The target is a DUF4440 domain-containing protein from Strongyloidea.

Target sequence: MHVLHPYTNAKNILKPLVDQYIKAIEDQQWDKTVAFFDDDGVLVQAGKKGVYGKEAIKQELQEFDKMAGKRKTKILSDTYQMTQDYVIITTDYESTTEKMGVLKGKATQIWKKSNNKYLIYHEMFSIA

Starting minibinder sequence: SEADDENFVYTPEQLELIQTLRNLFEEGREHFIEEGELVGKDDPELVRAMRAHFRNLRDVVEEALRGGNISRETARELLRELEEAEEAAE

All structures and outcomes described here come from computed predictions, not from measurements.

## Variant 1

The paired replacement His31Ser/Asn56Phe is predicted to be neutral, so the starting design remains the baseline. On the binder's first helix, His31 hydrogen-bonds to the backbone of target Gly47 and Lys48, whereas serine keeps only the Gly47 bond and rests against Ala46. On the second helix, Phe56 gives up a hydrogen bond to target Tyr121 but adds contact with Asp40 and Val42. The binder shifts, and the gains and losses apparently cancel.

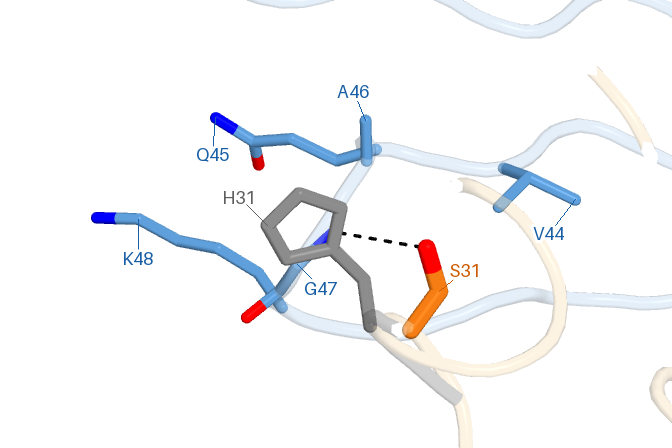
His31Ser beside target Val44 to Lys48, with the old side chain in gray, the new one in orange and target residues in blue. Dashes in these pictures mark polar contacts in a single prediction; the description keeps to bonds found in a majority of the models.

## Variant 2

Leu17Gly gives a far poorer predicted binder and is not kept. Leu17, on the first helix, lies against target Gln81 and Ile88, while glycine only grazes Gln81. The binder moves, and hydrogen bonds to the target backbone at Gly47 and Lys48 are lost farther along the helix. Both the missing nonpolar surface and glycine's low helix propensity may contribute.

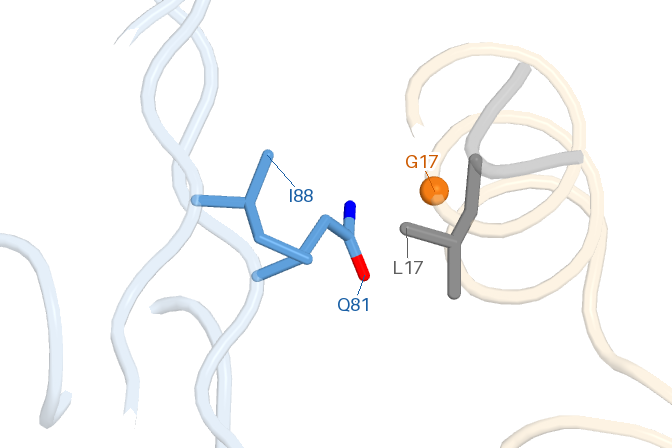
Leu17Gly with target Gln81 and Ile88.

## Variant 3

His31Tyr leaves predicted binding about the same, and the baseline stands. The larger ring reaches target Val44 and hydrogen-bonds to the backbone of Gly50 instead of Gly47 and Lys48. Its binder neighbor Phe32 loses contact with target Val42 and Val51, which may offset what the tyrosine gains.

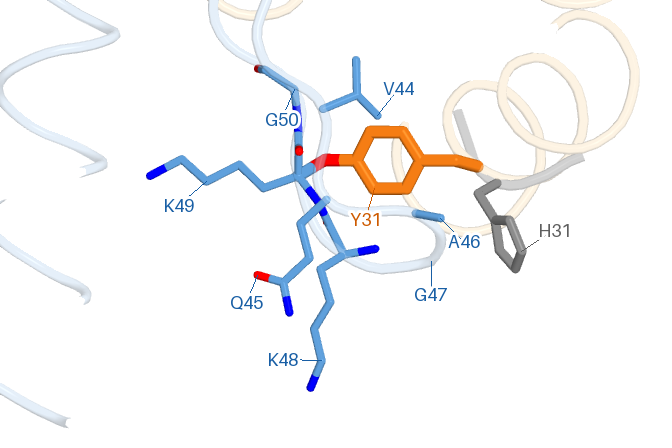
His31Tyr along target Val44 to Gly50.

## Variant 4

Glu16His is predicted to be neutral and is not adopted. The glutamate, on the first helix, scarcely reaches the target, whereas histidine hydrogen-bonds to target Thr79 and Gln81. The binder also resettles, gaining some contacts and losing others, including that of its Leu24 with target His122. New hydrogen bonds need not bring a net gain, since polar groups must give up water to form them.

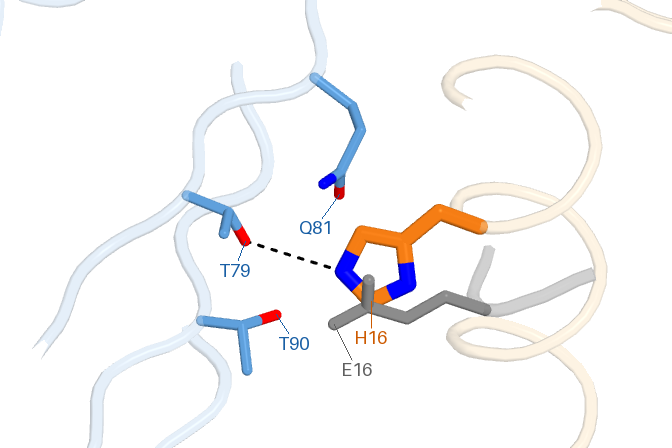
Glu16His near target Thr79, Gln81 and Thr90.

## Variant 5

Met50Arg/Leu57Arg, both on the second helix, is predicted to diminish binding and is set aside. Met50 and Leu57 lie against target Tyr52 and Tyr121, respectively. In the shifted complex, Arg50 finds no lasting partner and Arg57 only brushes target Ile110, His122 and Met124. Charged groups probably suit these largely nonpolar surfaces poorly, although the two effects cannot be separated.

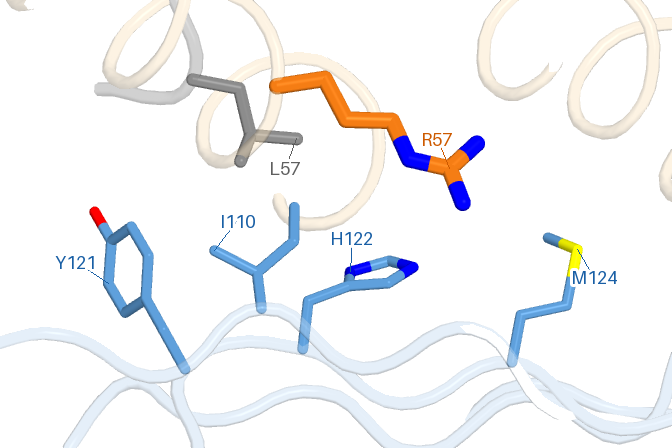
Leu57Arg with target Ile110, Tyr121, His122 and Met124.

## Variant 6

His31Asn gives a better predicted binder and becomes the baseline. Asparagine retains the hydrogen bond to the backbone of target Lys48, drops the one to Gly47 and adds contact with Val44. A compact amide that both donates and accepts hydrogen bonds may fit this stretch of backbone well, but the contacts alone do not explain its advantage.

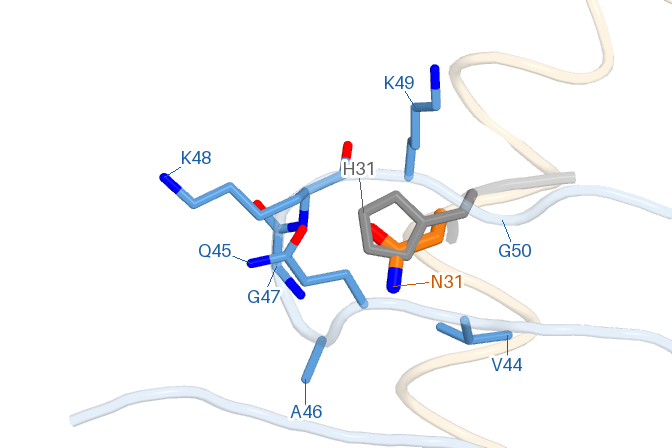
His31Asn beside target Val44 to Gly50.

## Variant 7

Asn31Phe/His53Asp is predicted to be deleterious and is not kept. Phe31 covers target Gly47 to Gly50, but its ring cannot replace the amide's hydrogen bond. On the second helix, His53 bonds to target Tyr121, His122 and the backbone of Asp40, and aspartate preserves only the His122 bond. The binder shifts, and either loss of polar pairing could be responsible.

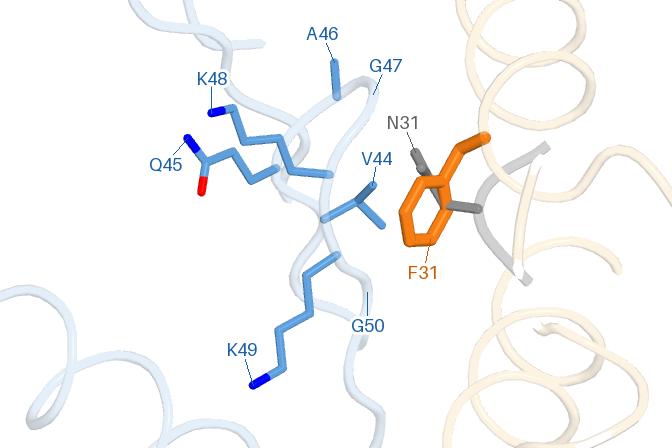
Asn31Phe against target Val44 to Gly50.

## Variant 8

Glu63Pro is predicted to diminish binding severely and is discarded. Glu63, on the second helix, hydrogen-bonds to a target loop through Thr83 and the backbone of Gln84 and Asp85. With proline, the binder cannot be placed reliably, so no new contacts can be read. Proline cannot make those side-chain bonds and probably distorts the helix too.

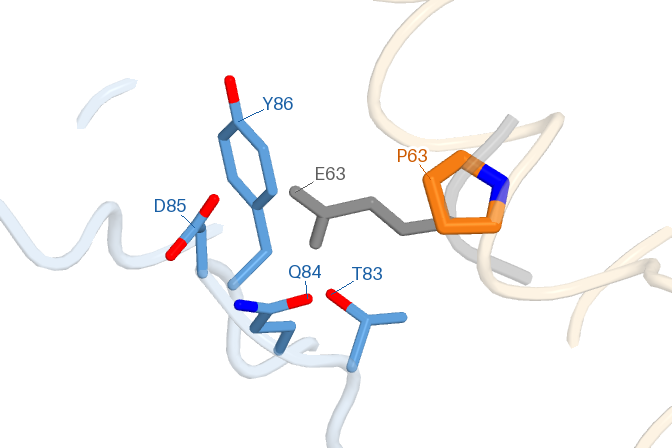
Glu63Pro with target Thr83, Gln84, Asp85 and Tyr86.

## Variant 9

Val60Ile makes a much poorer predicted binder, so valine stays. This second-helix residue rests on target Tyr86, and isoleucine reaches Ile88 as well. However, the binder is displaced: its Leu24 leaves target His122, its Phe32 leaves Val42, and its Glu27 loses the bond to Gly47. The site may have too little room for even one more carbon.

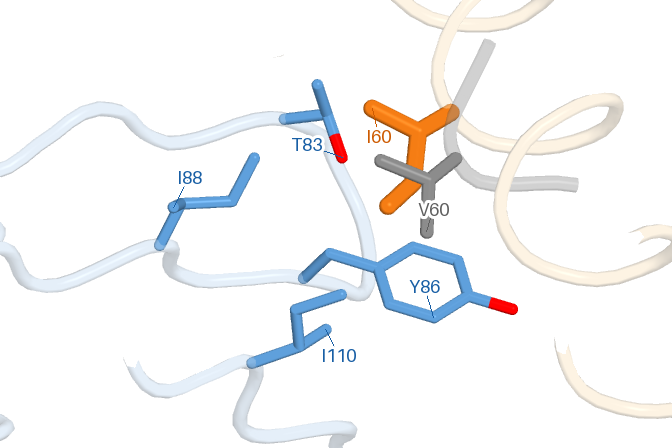
Val60Ile among target Thr83, Tyr86, Ile88 and Ile110.

## Variant 10

Glu27Lys/Glu63Phe is predicted to boost binding, and both replacements enter the baseline. Lys27, on the first helix, keeps contact with target Met124 but not with Ala46 or Gly47. Phe63 gives up the loop hydrogen bonds and lies against target Met82, Asp85 and Tyr86, removing a negative charge from beside Asp85. The binder repositions, bringing its Leu17 onto target Met82 and its Thr20 into a hydrogen bond with Gln81. This variant alone cannot apportion the credit.

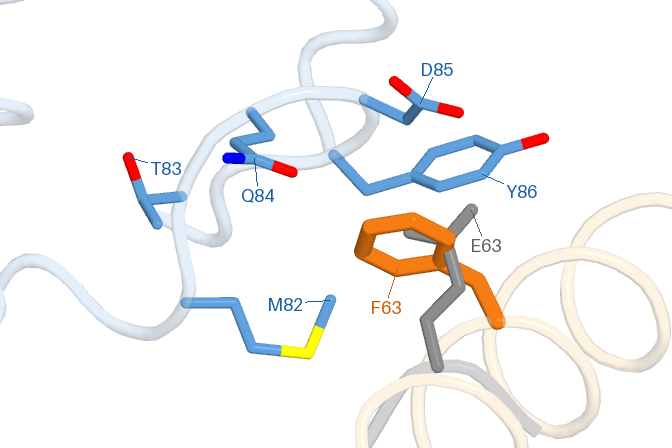
Glu63Phe beside target Met82 to Tyr86.

## Variant 11

Lys27Glu/Phe63Asp is predicted to be neutral, leaving the baseline unchanged. Binder residue 27 touches target Met124 in either form. Asp63 loses the contact with target Met82 but hydrogen-bonds to Thr83 and the backbone of Gln84 and Asp85. Those bonds may make up for placing a carboxylate close to Asp85.

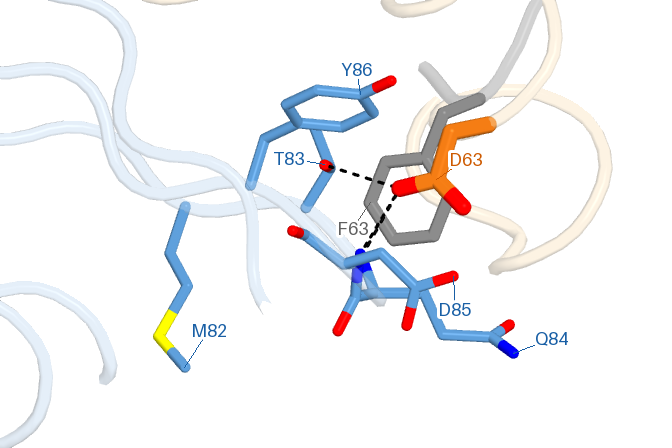
Phe63Asp beside target Met82 to Tyr86.

## Variant 12

On its own, Lys27Glu is predicted to be deleterious, and lysine is retained. Both side chains lie against target Met124, so the contacts offer no explanation, though longer-range electrostatics might. The result supports a contribution from Lys27 in variant 10. It also suggests that Asp63 compensates for the loss of lysine in variant 11, so phenylalanine is not uniquely suited to binder position 63.

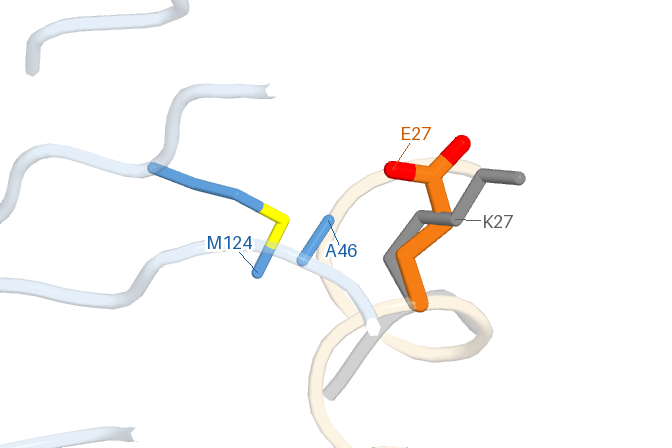
Lys27Glu with target Ala46 and Met124.

## Variant 13

Predicted binding is essentially unchanged by Glu13Gln, which is not carried forward. Early in the first helix, glutamate and glutamine both touch target Tyr7. That contact apparently does not depend on a negative charge.

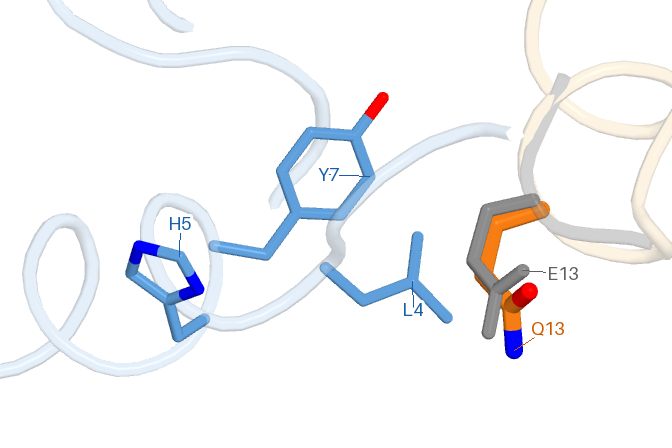
Glu13Gln near target Leu4, His5 and Tyr7.

## Variant 14

The charge reversal Glu13Lys is predicted to be neutral, and the baseline holds. Lysine leaves target Tyr7 and only skims Gln81, while binder Glu16 settles against Gln81. Tolerance of acidic, neutral and basic side chains suggests that position 13 contributes little.

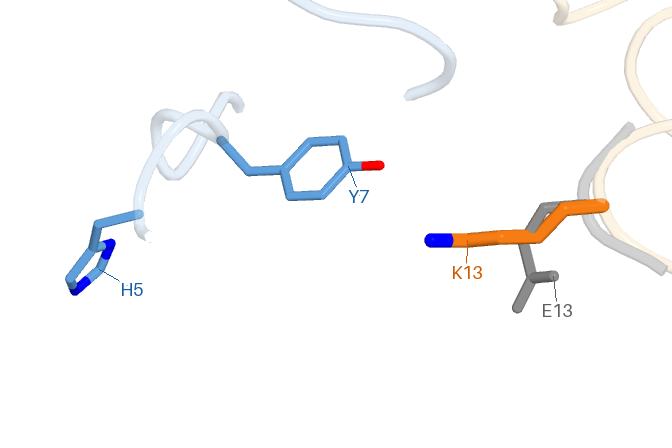
Glu13Lys near target His5 and Tyr7.

## Variant 15

Glu16Asp gives neither a better nor a poorer predicted binder and is not adopted. Both residues hydrogen-bond to target Gln81 through their own backbone, which probably explains why a shorter side chain matters so little.

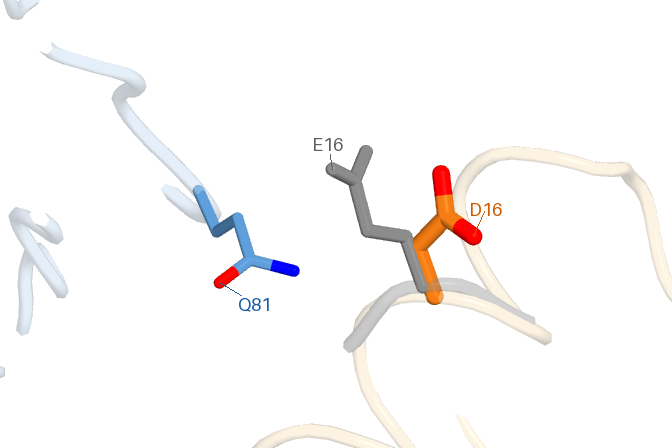
Glu16Asp with target Gln81.

## Variant 16

Glu13Asp/Asn31His yields a poorer predicted binder and is set aside. Asp13 retains only a glancing contact with target Tyr7. Binder Asn31 bonds to the backbone of target Gln45 and Gly47 in this baseline, whereas histidine bonds farther along, from Lys48 to Gly50, and binder Phe32 loses its contact with Gly50. Variants 6, 13 and 14 make histidine the likelier cause, but Asp13 is not tested alone.

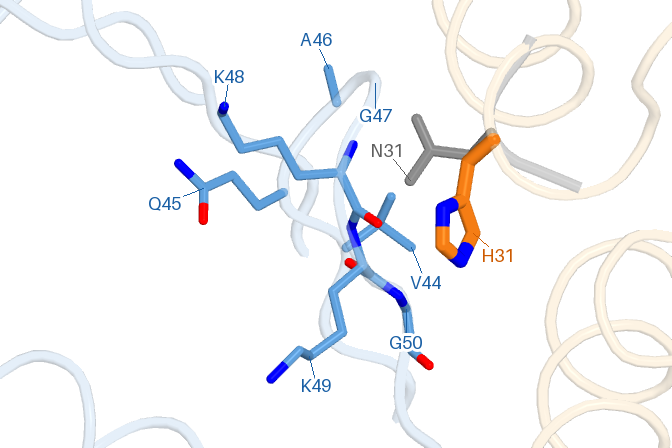
Asn31His along target Val44 to Gly50.

## Variant 17

Phe63Lys is predicted to be strongly deleterious, so phenylalanine stays. Of the ring's target partners, Met82, Asp85 and Tyr86, lysine keeps only Tyr86, and no salt bridge to Asp85 appears. Binder Leu17 also parts from target Met82, and binder Asp59 moves its hydrogen bond from Tyr121 to Tyr86. Lysine seems to supply neither the ring's broad contact nor a carboxylate's bonds to the loop.

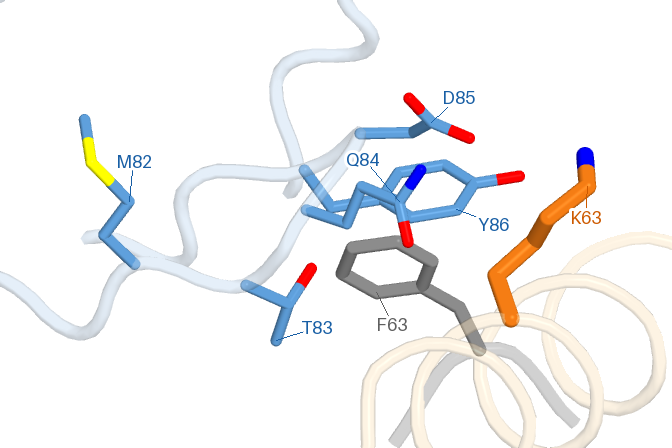
Phe63Lys beside target Met82 to Tyr86.

## Variant 18

Leu38Arg is predicted to be beneficial and joins the baseline. Leu38, late in the first helix, has no persistent target contact, whereas arginine reaches the backbone of target Lys48. Nearby, binder Asn31 trades its bond to target Gln45 for one to Lys48, and binder Glu35 now touches Lys49 and bonds to the Gly50 backbone. The long hydrogen-bond donor probably helps extend the interface along this strand.

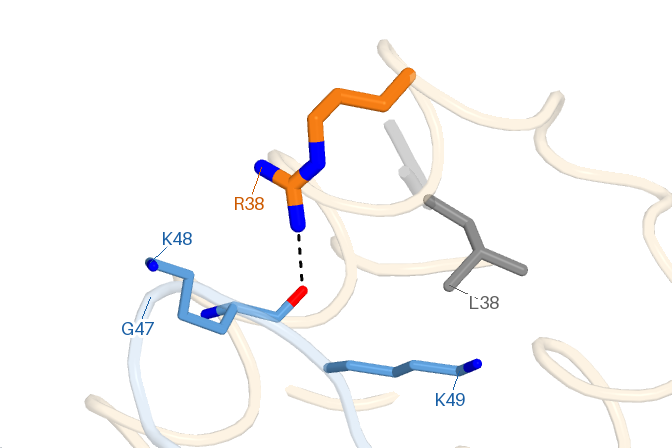
Leu38Arg with target Gly47, Lys48 and Lys49.

## What the predictions favor

The best design overall is variant 18, which carries Glu27Lys/His31Asn/Leu38Arg/Glu63Phe. It is a far better predicted binder than the starting design, and its interface is modelled with confidence.

Final sequence: SEADDENFVYTPEQLELIQTLRNLFEKGRENFIEEGERVGKDDPELVRAMRAHFRNLRDVVEFALRGGNISRETARELLRELEEAEEAAE

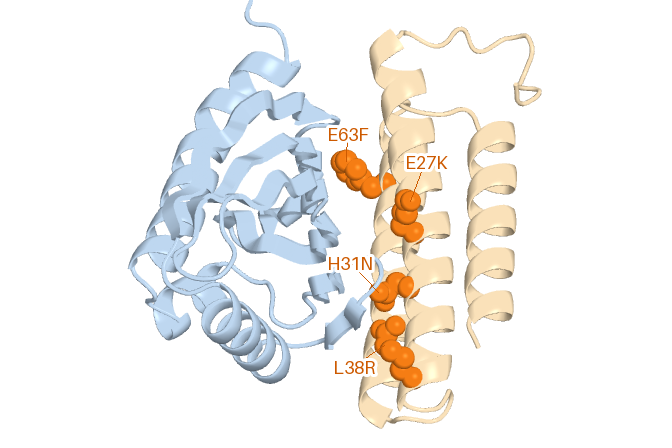
The final complex, with the target in pale blue, the binder in pale orange and the side chains that differ from the start as orange spheres.

Along the target backbone from Gly47 to Gly50, the predictions favor hydrogen-bonding partners on the binder's first helix: a compact asparagine at 31 and a long arginine at 38, accompanied by Glu35. Earlier in that helix they favor leucine over glycine at 17, against target Met82, and lysine over glutamate at 27, beside target Met124. Binder Thr20 and Leu24 also contact the target but are never varied.

On the second helix, binder His53, Asn56 and Asp59 supply hydrogen bonds around target Tyr121 and His122, and valine is preferred to the larger isoleucine at 60. Position 63 can meet the target loop around Asp85 with either an aromatic ring or a short carboxylate. Back on the first helix, positions 13 and 16 tolerate every single replacement tried.

The predictions weigh most heavily against glycine at binder position 17, isoleucine at 60, and proline or lysine at 63. They also disfavor arginines at 50 and 57, and phenylalanine at 31 with aspartate at 53, though these are tested only as pairs.